# Fitting a minibinder to a methionine-rich surface

A surface rich in methionine poses a problem of fit. Its side chains are greasy and flexible, offering plenty to bury but little fixed shape, while the polar groups among them need partners if they are taken out of water. The target here, a DUF305 domain-containing protein from Aquabacterium sp., presents such a surface across its helices.

Target sequence: MEHSQGAMHMGADMKPGHDHGSTVMGQAMHKGMQSMQEMKMSGDVDKDFAMMMKMHHQQALEMAKIEIDHGKSEQLKAMAKKMIKDQTKEIGQLDKWLKSNP

The starting minibinder has 92 residues: SSMSFREQMRDLIDFFRENLSEEELRKLESDSVEDRAAILEKLLRIIREEIEKEEDPEKKQRKGFIQYMIMFFSLSDDMLKFLMAMMKEMSQ

Modelled complex:
């Protein structure tokens, strides 16, 4: 089933999901590395740890969603779904801490 | 430029196989947090040394990305397990 948002892309991909998924995932990983390199450290160990862990988890969520949308391995998709559940919960905990400790 | 994820994983797999024995690879899949941490620490030390010695800017950037991937996947047990499963599926 083609994505409804695919009208601009035409459903003409010769190898749908496989080569495109690897490209999208690679771009996400590269962008994640650049974001981590550009993160400004506050000098507070606890705040910097919480910010770094949140950024990591957000990047992991992006990777997991790409695997679910474009992957072909049922094992890897199942692992990605668990990662989304667990790491979304942890992002919420980190957000609460950061809001309480500005 | 931008490498595909398959290319990124190939670089990482090659790095692991060049620097770890079969026994050490098995330890990454073990339940021992200490064994996994020791192997990951070894890999991070090796890639750091390789980056420092590398004079070709393009090769240095690719090694920096290997370092980032090791750090990224090692920050949680779920991520490390995910990495190991991907490596198995990509290995011949």
């Amino acid at each position: 089933m083609e994505h409804s948002q695919g009208a601009m892309h035409m459903g003409a991909d010769m190898k749908p999901g496989h080569d495109h998924g690897s490209t999208v995932m690679g771009q996400a990983m590269h962008k994640g590395m650049q974001s981590m390199q550009e993160m400004k450290m506050s000098g507070d160990v606890d705040k910097d740890f919480a910010m770094m862990m949140k950024m990591h988890h957000q990047q992991a969520l992006e990777m997991a969603k790409i695997e679910i949308d474009h992957g072909k391995s049922e094992q890897l998709k199942a692992m990605a779904k668990k990662m989304i559940k667990d790491q979304t919960k942890e992002i919420g905990q980190l957000d609460k801490w950061l809001k309480s400790n500005p | 430029s931008s490498m595909s994820f398959r290319e990124q994983m190939r670089d990482l797999i090659d790095f692991f196989r060049e620097n770890l024995s079969e026994e050490e690879l098995r330890k990454l899949e073990s339940d021992s947090v200490e064994d996994r941490a020791a192997i990951l620490e070894k890999l991070l030390r090796i890639i750091r040394e390789e980056i420092e010695k590398e004079e070709d800017p393009e090769k240095k950037q690719r090694k920096g990305f290997i370092q980032y991937m090791i750090m990224f996947f090692s920050l949680s047990d779920d991520m490390l397990k995910f990495l190991m499963a991907m490596m198995k599926e990509m290995s011949q």

All structures here are computed, and the effect of each mutation is inferred from a predicted complex rather than measured. Each design is made from the best so far, the incumbent, and compared with it.

## Helices 1 and 5

The mutation p.Arg6Asp, compared with the starting design, is predicted to enhance affinity for the target. In binder helix 1, Arg6 forms a salt bridge with target Asp19 and a backbone hydrogen bond to target Ser22. Aspartate keeps only the backbone bond. The salt bridge thus appears dispensable, although these contacts do not explain the gain. This design becomes the incumbent.

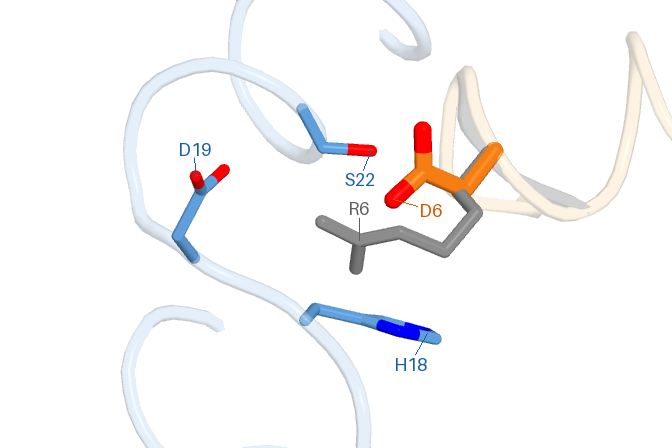
Close-up of p.Arg6Asp, with the old side chain gray, the new one orange, and target His18, Asp19 and Ser22 blue. Only one of the repeated predictions is pictured each time, with dashes for its possible hydrogen bonds; the discussion ignores those that don't recur across predictions.

Next come p.Phe5Gln, p.Asp78Arg and p.Met86Phe: predicted binding worsens greatly. In the incumbent, Phe5 packs against target Ser22, Met25 and Met29, while in helix 5 Asp78 pairs with target Lys82 and Met86 rests on target Leu76. The variant cannot be placed reliably. Lost hydrophobic packing and a reversed charge are plausible causes, but their effects cannot be separated.

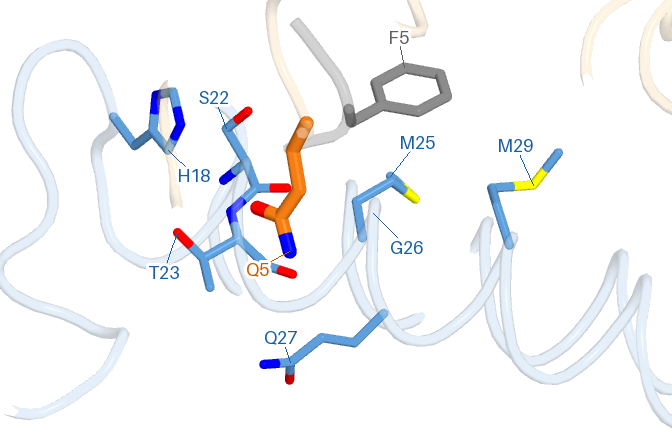
The p.Phe5Gln mutation, overlaid on the earlier pose, near target Ser22, Met25 and Met29.

Following p.Ser4Tyr, p.Lys81Trp and p.Ala85Glu, modelled binding is sharply reduced. Binder Ser4, just before helix 1, hydrogen-bonds to target His18 in the incumbent. Binder Ala85 sits against target Met79, which binder Lys81 only grazes. Again no dependable complex emerges, so crowding by the rings, or a charge pressed against methionine, remains conjecture.

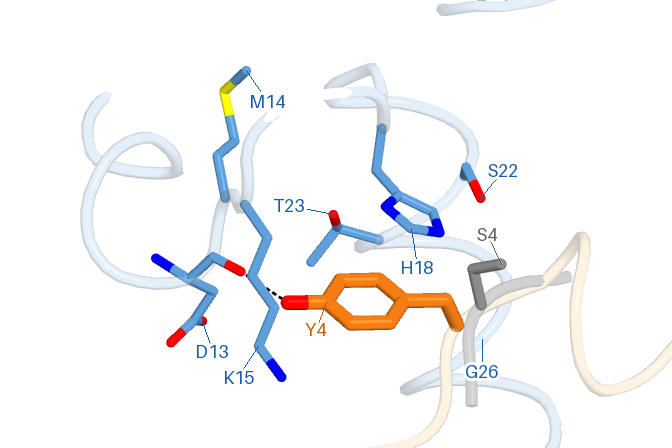
The p.Ser4Tyr mutation with target His18, Ser22 and Thr23.

The predicted effect of p.Glu89Lys on binding is negative. Binder Glu89, late in helix 5, hydrogen-bonds to target Ser73 and lies against target Leu76. Lysine merely brushes that leucine, and the distant bond from binder Glu7 to target His18 also disappears. A likely reading is that the serine hydroxyl suits an acceptor, which a lysine side chain cannot supply.

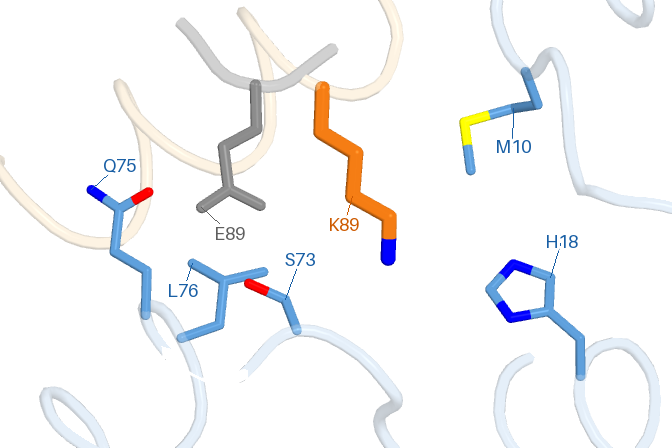
The p.Glu89Lys mutation with target Ser73, Gln75 and Leu76.

Together, p.Ser4Arg, p.Phe5Met, p.Asp6Pro and p.Glu7Asp are predicted to reduce affinity greatly. Binder Met5 still reaches target Met25 and Met29, but the hydrogen bonds to target His18, Ser22 and Gly26 are gone. Proline has no backbone NH to donate, which may contribute. Greasy contact alone seems insufficient to seat this end of helix 1.

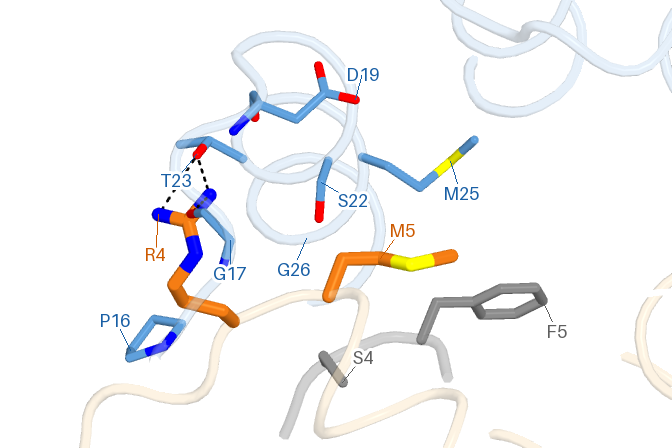
The p.Phe5Met and p.Ser4Arg mutations with target Ser22, Thr23 and Met25.

## Helix 4 and its aromatic neighbours

With p.Ser1Glu, p.Ser2His, p.Tyr68Phe and p.Glu89Ser, computed binding worsens greatly. In binder helix 4, Phe68 lies against target Met29, Gly32, Met33 and Met36 but lacks the hydroxyl that bonds tyrosine to target Gln59. Binder Ser89 loses hold of target Ser73 and Leu76. At the binder's tip, Glu1 makes no lasting contact and His2 meets target His30. The added packing apparently fails to repay the lost hydrogen bonds.

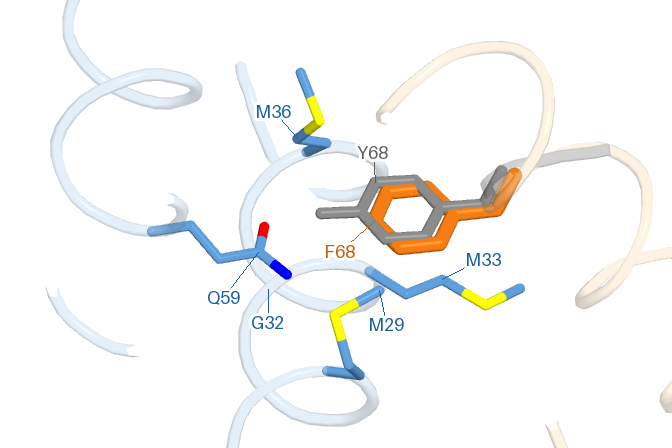
The p.Tyr68Phe mutation with target Met29, Met33, Met36 and Gln59.

Following p.Ser4Asp, p.Phe65Met and p.Phe82Tyr, predicted binding is enhanced. Binder Asp4 and Met65 keep their predecessors' partners, the latter covering target Met29, His30 and Met33. In helix 5, Tyr82 gives up target Met79 but stays against target Met63, Glu67, Leu76 and Met83, adding a hydrogen bond to that glutamate. A hydroxyl-tipped ring suits a greasy patch edged by a carboxylate, though its contribution is not isolated. All three mutations carry forward.

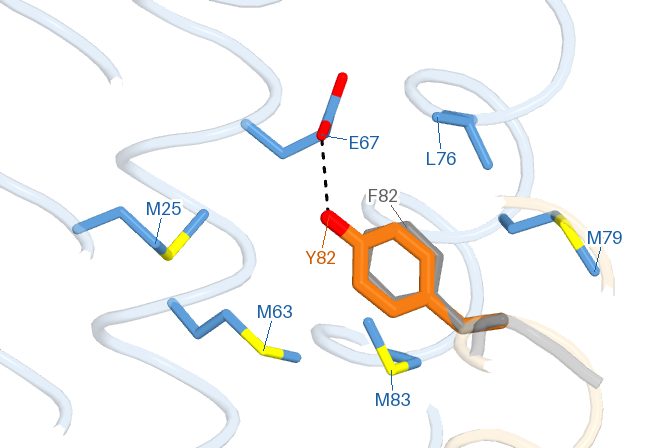
The p.Phe82Tyr mutation with target Met63, Glu67, Leu76 and Met83.

The computed effect of p.Gln61Glu on binding is about neutral. In binder helix 4, glutamate turns a glancing contact with target His30 into a hydrogen bond. At the rim of an interface, such a bond may do little more than replace bonds to water. The incumbent keeps Gln61.

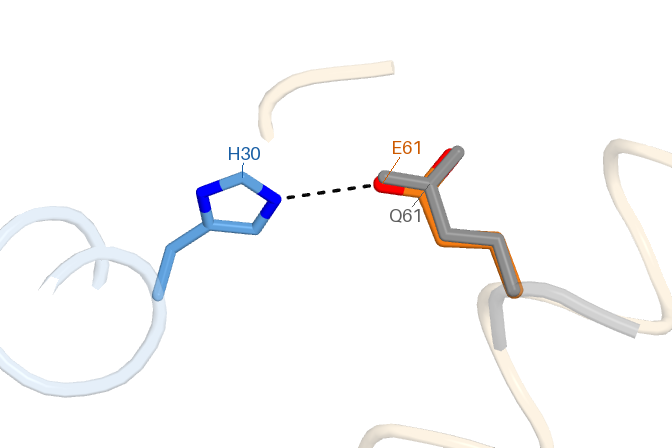
The p.Gln61Glu mutation with target His30.

The mutation p.Leu75Ser, compared with the incumbent, is predicted to reduce affinity. At the end of binder helix 4, Leu75 nestles against target Met53 and His56, and the shorter serine scarcely reaches either. In this sequence background, the lost packing is the likely cost, and the mutation is set aside.

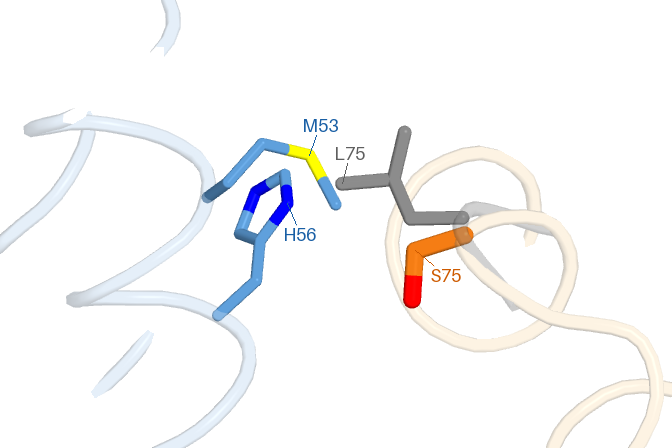
The p.Leu75Ser mutation with target Met53 and His56.

For p.Phe5Asn, p.Tyr68Ile and p.Phe73Trp, the prediction is that binding worsens greatly. The binder loses the Phe5 ring beside target Met25 and Met29, as well as the Tyr68 hydroxyl that meets target Gln59. Tryptophan also adds bulk where binder Phe73 touches target Met63. Any of these could matter, but the complex is too uncertain to show new contacts.

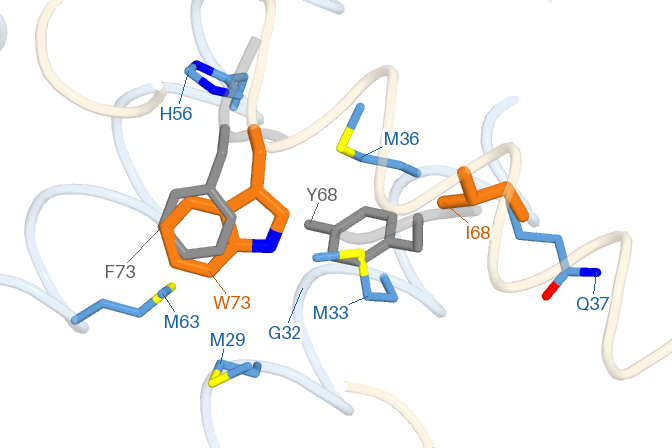
The p.Tyr68Ile and p.Phe73Trp mutations with target Met29, Met33, Met36 and Met63.

## The amino-terminal loop and the flanks

Following p.Asp4Pro, p.Phe5Tyr and p.Asp78Trp, expected binding is reduced. Binder Tyr5 preserves the phenylalanine's contacts, but Pro4 loses target His18, and Trp78 abandons both the salt bridge to target Lys82 and the packing against target Met83. Nearby, binder Ser76 loses its bond to target Gln87, and binder Tyr82 trades packing against target Met63 and Glu67 for target Met79. The pattern suggests a less well seated helix 5.

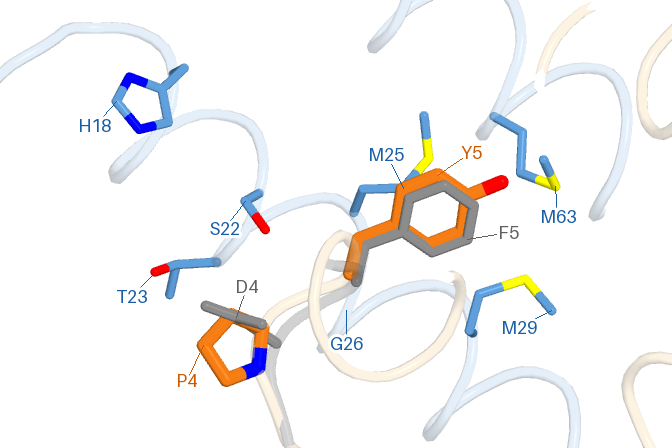
The p.Phe5Tyr and p.Asp4Pro mutations with target His18, Ser22, Met25 and Met29.

The modelled effect of p.Asp4Tyr, p.Gln61Ser and p.Ala85Leu on binding is negative. Binder Tyr4 touches target His18 without a hydrogen bond, Ser61 loses contact, and Leu85 meets target Gln75 and Leu76 in place of target Met79. The binder's tip gains contacts with target Gln27 and His30, while its Met69, Leu75 and Ser76 lose target Met29, Met53 and Gln87, respectively. Peripheral gains may not offset central losses.

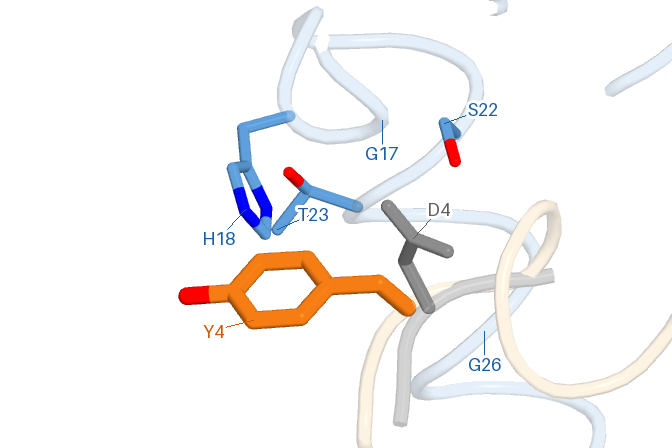
The p.Asp4Tyr mutation with target His18, Ser22 and Thr23.

## Around target His56 and along the rim

Combined, p.Met71Gln, p.Leu75Ser and p.Met79Asn are predicted to enhance affinity. In binder helix 5, Asn79 exchanges the methionine's contact with target Ala60 for a hydrogen bond to target Gln87, a natural partner for an amide. Binder Gln71 skims target His56. Binder Ser75, unfavorable alone, now stays against target Met53 and His56. Perhaps the accompanying mutations let the small residue sit closer. All three enter the incumbent.

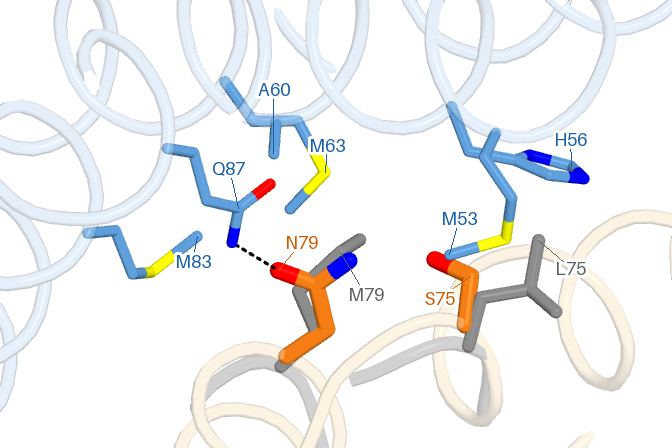
The p.Met79Asn and p.Leu75Ser mutations with target Met53, His56, Ala60 and Gln87.

With p.Ser2Val, p.Arg26Lys and p.Ser91Met, predicted binding roughly holds. Binder Val2 gains contact with target Gln27 and His30, while binder positions 26 and 91, in helices 2 and 5, remain without steady partners. Extra packing from a terminal loop appears to be worth little, and the incumbent stands.

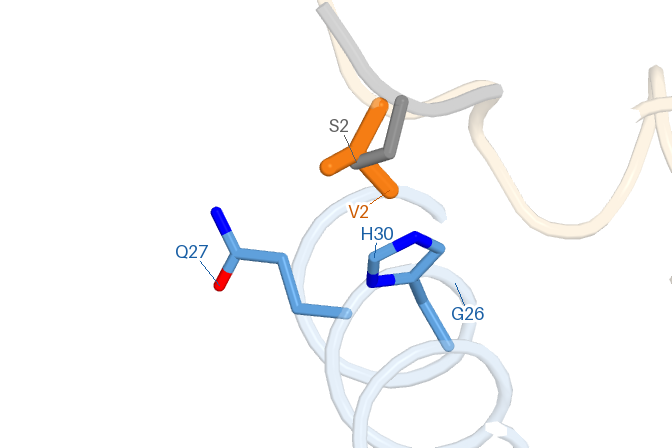
The p.Ser2Val mutation with target Gly26, Gln27 and His30.

Following p.Gly64Lys, computed binding is essentially unaltered. Glycine in binder helix 4 grazes target Met33, and lysine adds only a faint contact with target Gln37. There seems to be room for a long side chain but little for it to grip. This design is not adopted.

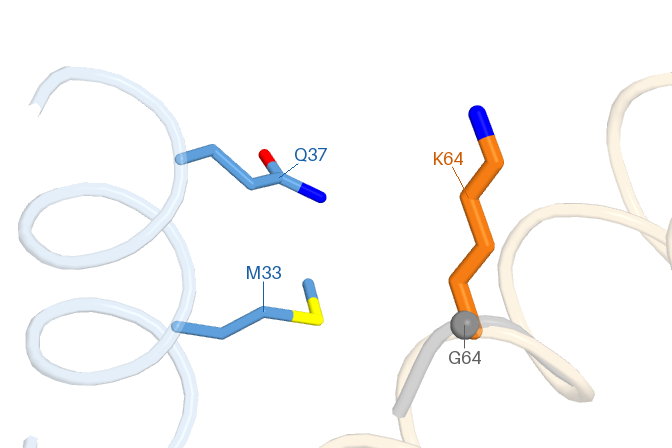
The p.Gly64Lys mutation with target Met33 and Gln37.

The predicted effect of p.Ile39Val, p.Lys59Met, p.Gly64Lys and p.Phe72Leu on binding is positive. Binder Leu72 keeps the ring's partners, target Met29, His56, Gln59, Ala60 and Met63, and binder Phe5 regains a contact with target Met29 that the incumbent lacks. A smaller aliphatic group may fit this hollow better. Binder Lys64 is neutral alone, but Val39 in helix 3 and Met59 in helix 4, which make no steady target contact, could act through the binder's fold. All four are kept.

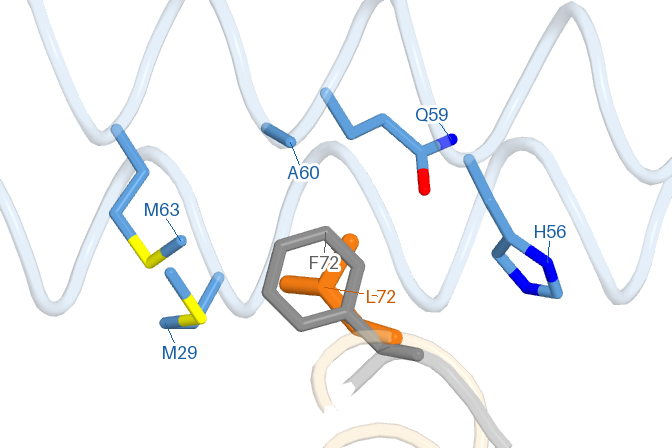
The p.Phe72Leu mutation with target Met29, His56, Gln59, Ala60 and Met63.

## The whole interface

This design is the best overall, and its predicted binding is far better than that of the start.

Final sequence: SSMDFDEQMRDLIDFFRENLSEEELRKLESDSVEDRAAVLEKLLRIIREEIEKEEDPEMKQRKKMIQYMIQLFSSSDDNLKYLMAMMKEMSQ

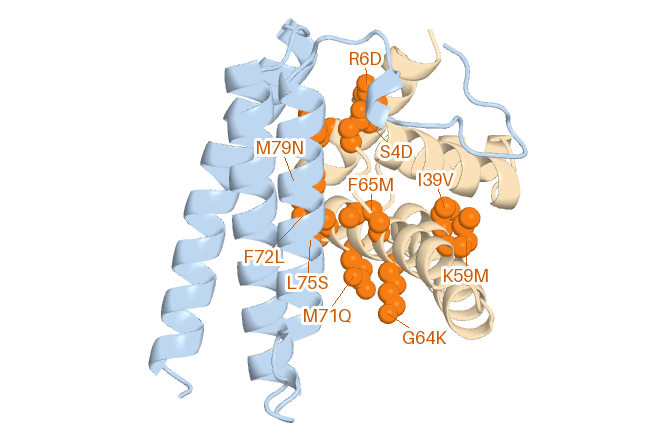
The final complex, with the target pale blue, the binder pale orange, and side chains that differ from the start as orange spheres.

The predictions favor a hydrophobic center with well-placed polar tips. Binder Met65, Tyr68, Leu72 and Phe73 cover the surface around target Met29, Met33 and Met63, and aliphatic side chains serve at positions 65 and 72. Tyrosine suits binder positions 68 and 82, where it packs while bonding to target Gln59 and Glu67, respectively. Most of these preferences rest on combined mutations, so individual contributions remain inferences.

On one flank, the models favor binder Phe5, small acidic residues on either side of it, and a backbone able to bond to target Ser22. On the other, they favor binder Ser76 and Asn79 facing target Gln87, a small Ala85 against target Met79, and carboxylates at binder positions 78 and 89 for target Lys82 and Ser73.

The predictions discourage lysine at binder position 89 and serine at 75 without its accompanying mutations. They also discourage combinations that put a polar amide at binder position 5, proline at 4 or 6, or bulky groups at 4, 78 or 85.